Scientist: The target is an acetyltransferase, a ribosomal protein N-acetylase from Pseudonocardiaceae, possibly just one domain of it: MEPVEINAGTYYLRSLRADELLDDRPRLLAAFADPVHRRFVPHYVVSTVEAATAYVEGRAREWIRDERCSWAVAEPTTGELLGEVGLKRLDLDAGTAEAAVWVHPAERGRGIAATALAAALRFGFGALGLRHVDYRHDAANHPSEAVARKCGFTLVDAAGSEQRWRLASDGDA

The starting minibinder is: MTLAEEFREKYRDKIERLPGLTMSFDELMESFEFLYADQLEEATTLEEYKALLIRFVEVNGVDMDVEEFRR

Computed backbone of the complex, before any changes:
């Protein structure tokens, strides 16, 4: 599918970009260099401008292939990347996806993750007709637990080192 | 079986035994296959796949013993 922009109230959700008008690569490099980010976000090696370019292009390819919907969470006035939100492992036939979100290290503590994820979930349930969305995080990642609770997820598995949460469509009960 | 699946099967144990690797085998391969997707579409042999992984590791500064992996 073609990428879709979403008004997320205080923020907007747009495709990741690496062009003359908007270049997400410096903020991607900074985020992936951060030790907390590397611990709790699926580990991509994004340590060079070449890798950051491939990251942006890969996210665009995933949109076209219906594999993942990914958005930069953007500051409305500057367009600056504050984080990333996505619906990964997208299965439109089954009506399922897994939520993913991270916030740039410099932007933590602003409530960005919950706001952005709520907007992505509304798109997933409303526009894509998803039946349910899972969310997984390291059990030690308490901020991610708070995001899951704020977005209305129900805890479904807490065995081991990860917690798994699920949010079902209201119309699908 | 795809070339990617064949490579993962052949090299998982060797890579997991390398000292100093700071990510899991699955995390390494996910990152590599995502970031090098265009290059890997052109690869037709395990040796080409291996050479691309070595290049990825070297270019991106991944903590992996490339010399031991080459053996």
């Amino acid at each position: 599918m073609e990428p879709v922009e979403i008004n997320a109230g205080t923020y907007y959700l747009r495709s990741l970009r690496a062009d003359e008008l908007l270049d997400d690569r410096p903020r991607l490099l900074a985020a992936f260099a951060d030790p907390v980010h590397r611990r709790f976000v699926p580990h991509y090696v994004v340590s060079t401008v070449e890798a950051a370019t491939a990251y942006v292009e890969g996210r665009a390819r995933e949109w076209i292939r219906d594999e993942r919907c990914s958005w930069a969470v953007a500051e409305p006035t500057t367009g600056e990347l504050l984080g990333e939100v996505g619906l990964k492992r997208l299965d439109l036939d089954a009506g399922t996806a897994e939520a993913a979100v991270w916030v740039h290290p410099a932007e933590r503590g602003r409530g960005i993750a919950a706001t952005a994820l709520a907007a992505a979930l509304r798109f997933g349930f409303g526009a894509l007709g998803l039946r349910h969305v899972d969310y997984r995080h390291d059990a030690a990642n308490h901020p991610s637990e708070a995001v899951a609770r704020k977005c209305g997820f129900t805890l479904v598995d807490a065995a081991g080192s990860e917690q798994r949460w699920r949010l079902a469509s209201d119309g699908d009960a | 079986m795809t070339l990617a699946e064949e490579f993962r099967e052949k090299y998982r144990d060797k890579i997991e035994r390398l000292p100093g690797l700071t990510m899991s085998f699955d995390e390494l391969m996910e990152s590599f296959e995502f970031l090098y997707a265009d290059q890997l579409e052109e690869a037709t042999t395990l040796e080409e796949y291996k050479a691309l992984l070595i290049r990825f590791v070297e270019v991106n500064g991944v903590d992996m013993d490339v010399e031991e992996f080459r053996r």

Colleague: All structures and binding effects here are model predictions, and experiments might show something different.

Scientist: Do E30F and F34Y together tend to improve or spoil the binder's hold on the target?

Colleague: They tend to spoil it, by prediction, so the starting design remains the current lead. In the binder's second helix, E30 hydrogen-bonds to target Y44, while F34 rests against target Y44, Y55, G58, R59 and E62. The mutant cannot be placed reliably. Phenylalanine cannot make E30's hydrogen bond, but either substitution could be responsible.

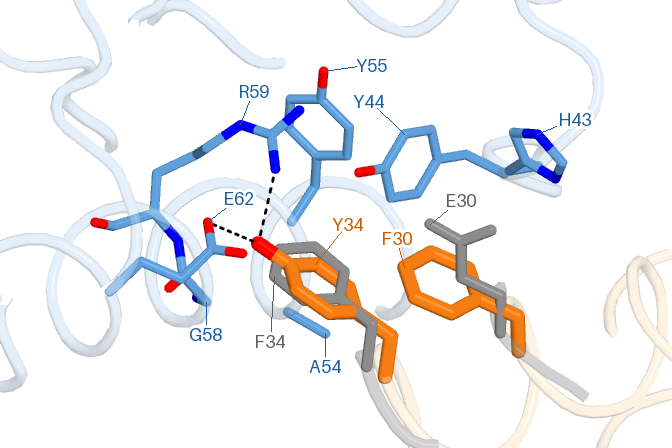
E30F and F34Y near target H43, Y44, Y55 and E62, with old side chains gray, new ones orange and target residues blue. Each close-up shows one of several predicted models, with close polar atoms joined by dashes; the text counts only contacts that most of the models share.

Scientist: Where does a mutant with E27N and D38V stand relative to the current lead?

Colleague: Far ahead in predicted binding, and it becomes the current lead. Both sit in helix 2. E27 touches only target H43, whereas the shorter, neutral asparagine also reaches P42. Valine removes D38's negative charge from beside target E57, plausibly easing repulsion, and grazes R61. Binder E30 now leans on H43 and binder S31 gains a backbone-to-backbone hydrogen bond with it, though binder N60 loses its packing against target V45. This pair alone cannot apportion the credit.

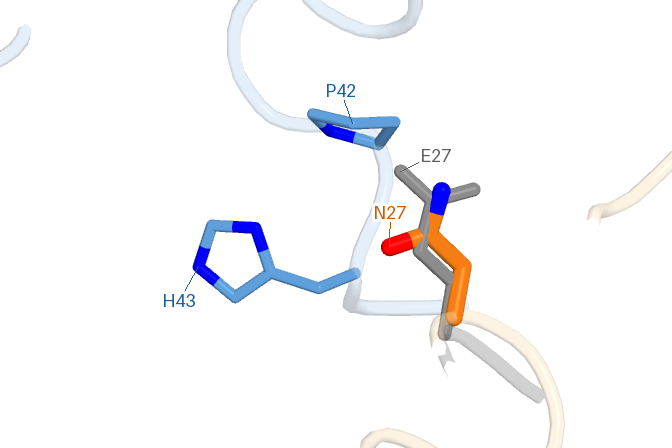
E27N beside target P42 and H43.

Scientist: Does binding survive F34Y on its own?

Colleague: Yes, it is predicted to stay about the same, and the lead keeps F34. Tyrosine retains the ring's contacts with target Y44, Y55, G58 and E62, and adds hydrogen bonds to R59 and E62. These may only repay the cost of taking a hydroxyl out of water.

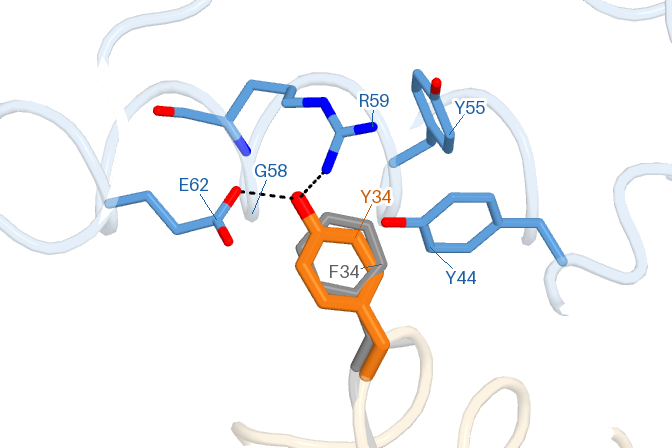
F34Y among target Y44, Y55, G58, R59 and E62.

Scientist: Does the binder bind better with K14E?

Colleague: No, about the same in the prediction, so K14 stays. This position is in the binder's first helix, and neither lysine nor glutamate makes lasting contact with the target, which probably explains why reversing the charge matters so little.

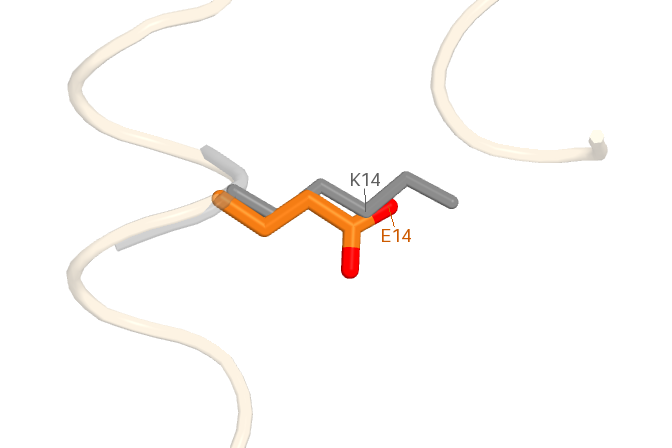
K14E, with no target residue close enough to be drawn.

Scientist: Could N27V with V59H weaken the interaction?

Colleague: Yes, it likely weakens it greatly, and neither is kept. Binder N27 lies against P42 and H43 in a target loop, while V59, in binder helix 3, brushes target T48. One substitution removes a polar amide and the other adds a bulky ring. With no dependable model of the complex, I cannot separate their effects.

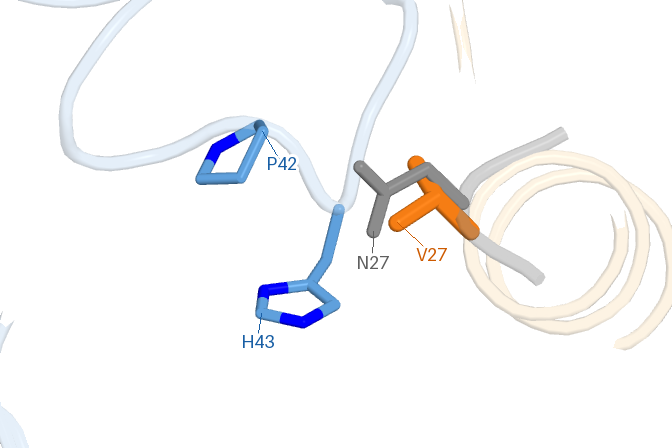
N27V beside target P42 and H43.

Scientist: Does combining F34Y with V38L tend to improve or spoil binding?

Colleague: It is predicted to spoil it badly, so the lead is unchanged. The contacts of binder F34 around target Y55, and V38's light touch on target R61, give way to an uncertain placement. Since F34Y alone is neutral, suspicion falls on the longer leucine or on the combination.

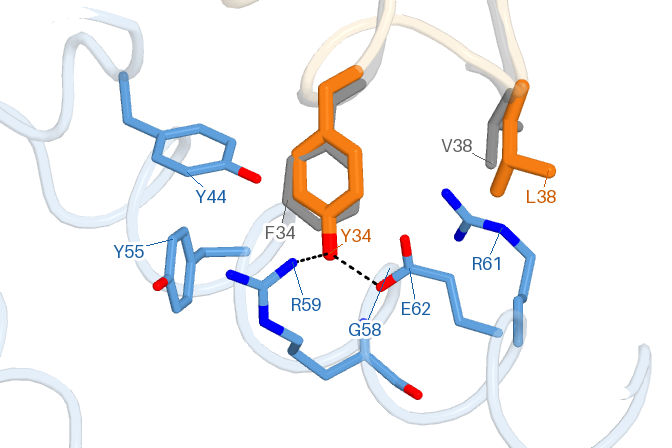
F34Y and V38L near target Y44, Y55, R59, R61 and E62.

Scientist: Where does the mutant with N27Q and E30T stand?

Colleague: Far behind the current lead, as computed, and it is dropped. Binder N27 and E30 both touch target H43, and the mutant finds no convincing binding position. Glutamine lengthens the reach of the amide, while threonine is shorter than glutamate and less suited to a helix. Either might disturb the fit against this loop.

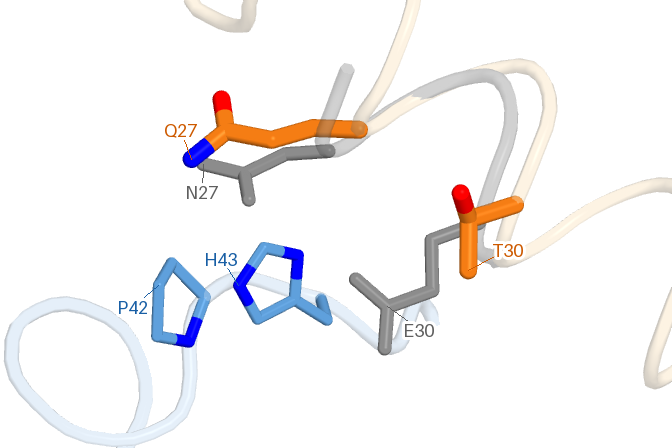
N27Q and E30T beside target P42 and H43.

Scientist: Does binding survive E30I with F34H?

Colleague: No, predicted binding weakens sharply, and the lead stays. Isoleucine replaces the binder's acidic side chain beside target H43 with a branched hydrocarbon. Histidine puts a smaller, more polar ring where F34 meets target Y44 and Y55. The modelled complex is too uncertain to show which matters more.

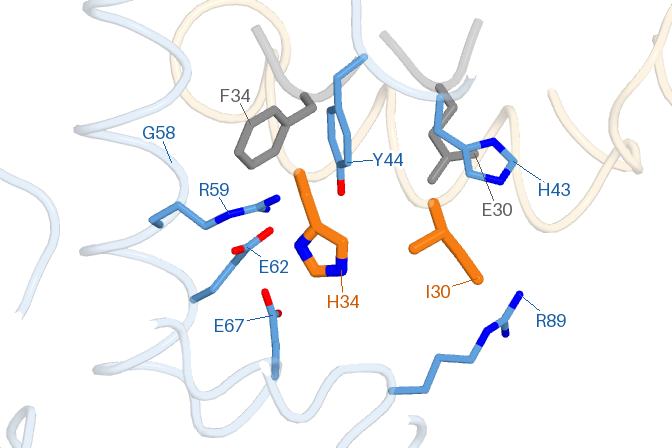
E30I and F34H near target H43, Y44, G58, R59 and E62.

Scientist: Does the binder bind better with V38L alone?

Colleague: No, it is predicted to bind worse, so V38 stays. Valine only skims target R61, and leucine presses against it more fully. That extra contact brings no benefit, perhaps because a larger group hinders the arginine. The loss is milder than with F34Y alongside, suggesting those two substitutions combine poorly.

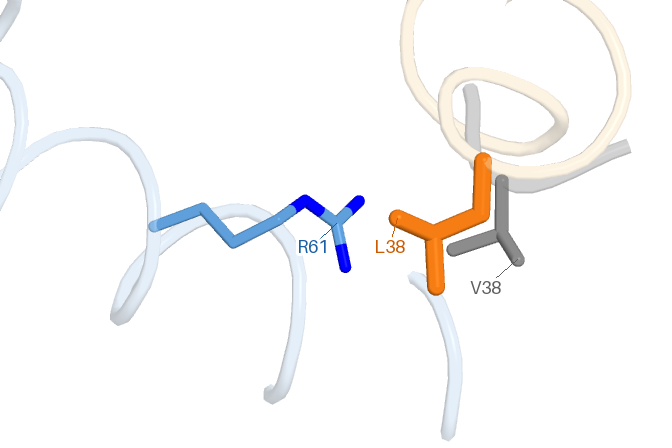
V38L beside target R61.

Scientist: Could F34L with V59T weaken the interaction?

Colleague: Yes, a large loss is expected, and neither is adopted. Leucine still meets target Y44, Y55 and G58 but misses R59 and E62, while threonine gives up the faint contact with target T48. Binder M23 shifts from target V45 to H43, N27 loses target P42, and E30 trades its packing against H43 for hydrogen bonds to H43 and Y44. Lost coverage at position 34 is a plausible cause, though the pair cannot establish it.

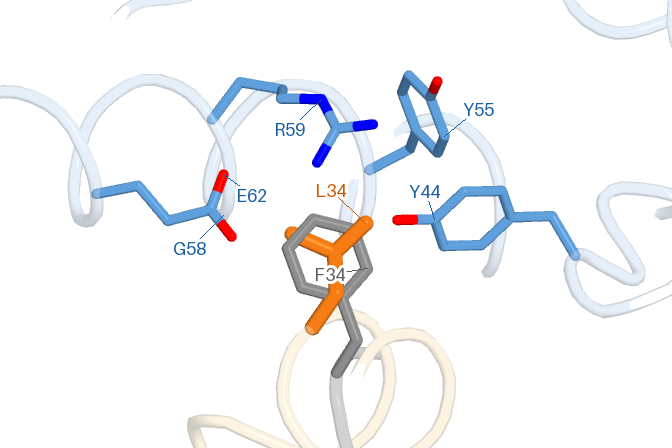
F34L among target Y44, Y55, G58, R59 and E62.

Scientist: Does L35I tend to improve or spoil binding?

Colleague: It tends to improve it in the prediction, and I35 joins N27 and V38 in the current lead. Leucine at this helix 2 position touches A54 and Y55 on the target's helix, whereas isoleucine touches A51 and Y55. The two are equally large and similarly hydrophobic, so the gain probably comes from shape, with the branch nearer the backbone fitting this surface better.

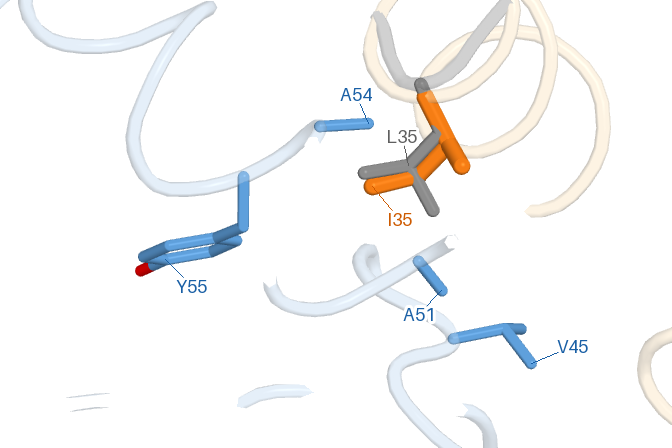
L35I near target V45, A51, A54 and Y55.

Scientist: Where does N27E stand relative to this lead?

Colleague: Far behind in predicted binding, so N27 stays. Restoring the original glutamate keeps contact with target H43 but loses P42. Binder E30 also stops resting on H43, and S31 loses its backbone hydrogen bond to it. These are contacts gained with E27N and D38V, so asparagine probably supplies much of that improvement by letting helix 2 settle against the loop.

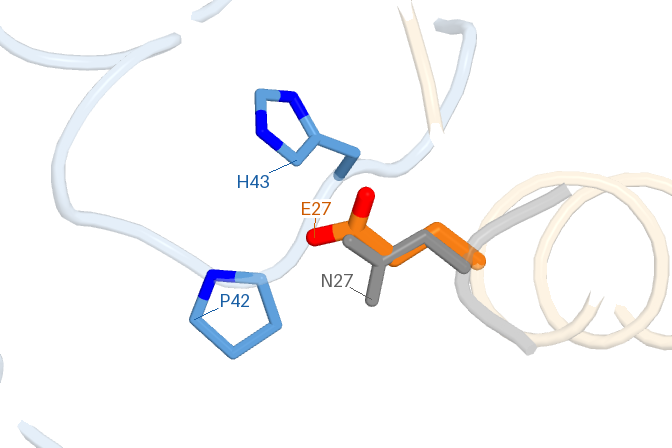
N27E beside target P42 and H43.

Scientist: Does binding survive V38Y intact?

Colleague: No, it is predicted to weaken, and V38 is retained. Valine's slight contact with target R61 disappears, and tyrosine finds no steady partner. Leucine touches more and tyrosine less, yet both fare worse, so contact alone doesn't explain this position. A compact side chain may simply fit best.

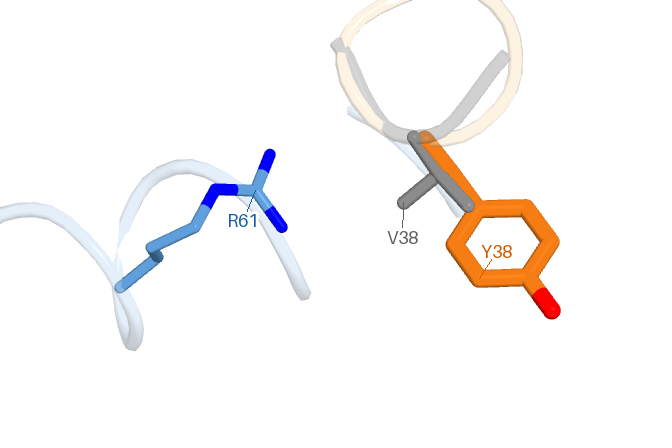
V38Y beside target R61.

Scientist: Does the binder bind better with E30P and F34L?

Colleague: No, far worse by prediction, and both are discarded. In the lead, E30 meets target H43 and F34 spans target Y44 to E62, but the mutant has no trustworthy placement. Proline lacks the backbone hydrogen that a helix needs and may distort helix 2, while leucine removes the aromatic ring. Either could contribute.

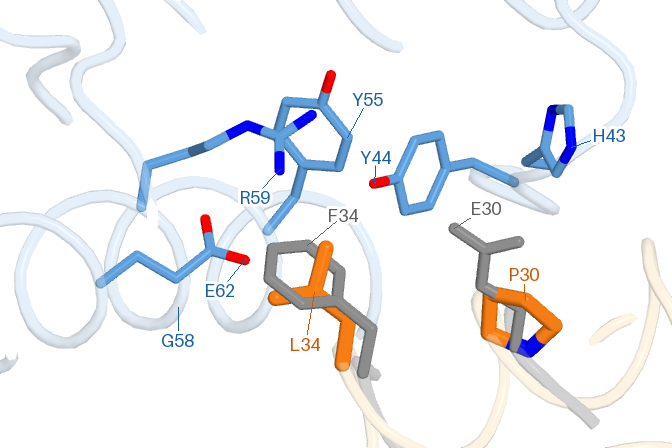
E30P and F34L near target H43, Y44, Y55, R59 and E62.

Scientist: Could F34L by itself weaken the interaction?

Colleague: Yes, it likely weakens it greatly, so F34 stays. Leucine keeps target Y44, Y55 and G58 but again loses R59 and E62. Binder E30 moves from target H43 to Y44, S31 loses its backbone bond to H43, and I35 picks up target A54. This substitution suffices for a large predicted loss, suggesting the ring both covers its patch and positions the helix.

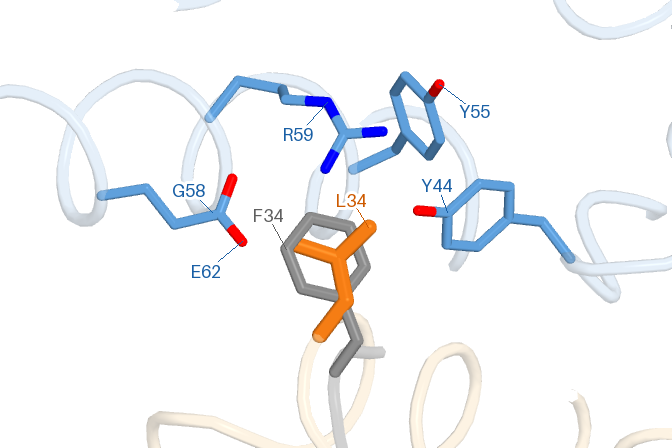
F34L among target Y44, Y55, G58, R59 and E62.

Scientist: Do I35F and A37G together tend to improve or spoil binding?

Colleague: They are expected to spoil it severely, leaving the lead as it is. Binder I35 fits against target A51 and Y55, and A37 lightly touches target R61. Phenylalanine may be too bulky there, and glycine may loosen helix 2. No reliable complex emerges, so both explanations remain untested.

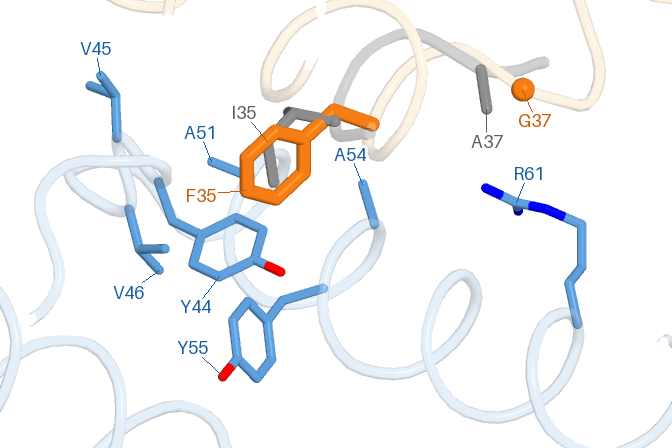
I35F and A37G near target V45, A51, A54, Y55 and R61.

Scientist: Where does F34M stand against the current lead?

Colleague: Far behind, as modelled, and it is not kept. Methionine reaches target Y44, Y55, G58 and R59 and adds a hydrogen bond involving backbone with R61, but misses E62. As with leucine, binder E30 shifts to target Y44, I35 gains target A54, and S31's backbone bond to target H43 disappears. A flexible hydrophobic chain apparently cannot replace a flat, rigid ring.

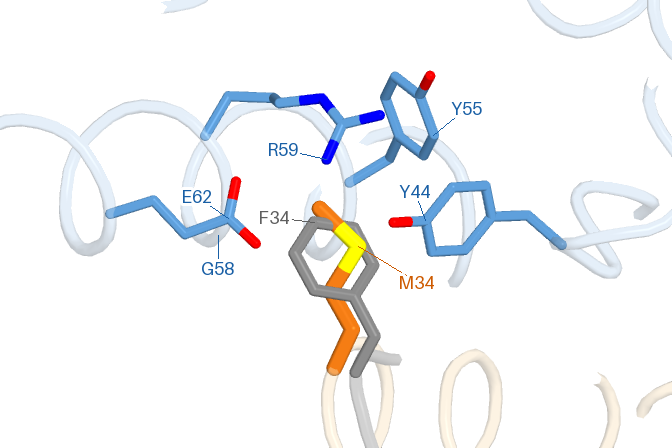
F34M among target Y44, Y55, G58, R59 and E62.

Scientist: Does binding survive F34K?

Colleague: No, predicted binding falls steeply, and F34 remains. Lysine might seem a partner for target E62, but it would also bring positive charge near R59 and remove the ring from Y44 and Y55. The mutant's placement is unresolved, so that explanation is an inference.

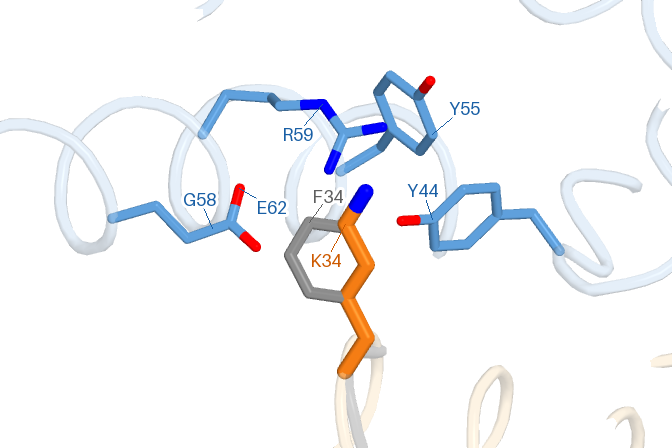
F34K, laid onto the earlier design's pose, among target Y44, Y55, G58, R59 and E62.

Scientist: Which design is best overall?

Colleague: The one carrying E27N, L35I and D38V, which has a confidently modelled interface and is predicted to bind far better than the start: MTLAEEFREKYRDKIERLPGLTMSFDNLMESFEFIYAVQLEEATTLEEYKALLIRFVEVNGVDMDVEEFRR

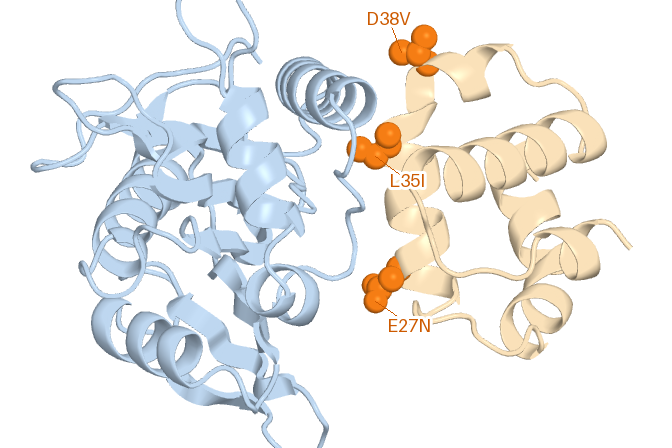
The whole final complex, with the target pale blue, the binder pale orange and side chains that differ from the start as orange spheres.

Scientist: What does this target want from a binder?

Colleague: The predictions favor a helix lying across the target's P42 to V45 loop and the helix beside it. Binder position 34 needs a six-membered aromatic ring against target Y44, Y55, G58, R59 and E62, with phenylalanine and tyrosine about equal. Position 27 favors short, neutral asparagine against target P42 and H43, and position 35 favors isoleucine against target A51 and Y55. Compact valine suits position 38, although its advantage over aspartate is never isolated.

Binder S31 hydrogen-bonds to the backbone of target H43 and V45, and E30 rests on H43. Every mutant replacing E30 is predicted to bind worse, but each carries another substitution. Binder M23, F56 and V62 offer hydrophobic contact to target V45, N60 hydrogen-bonds with target S47, and E41 forms a salt bridge with target R65. None of those is varied, so their importance is uncertain.

The predictions argue against leucine, methionine or lysine at 34, glutamate at 27, and larger side chains at 38. They favor preserving the ring's fit and the backbone pairing with the target loop over simply adding contacts.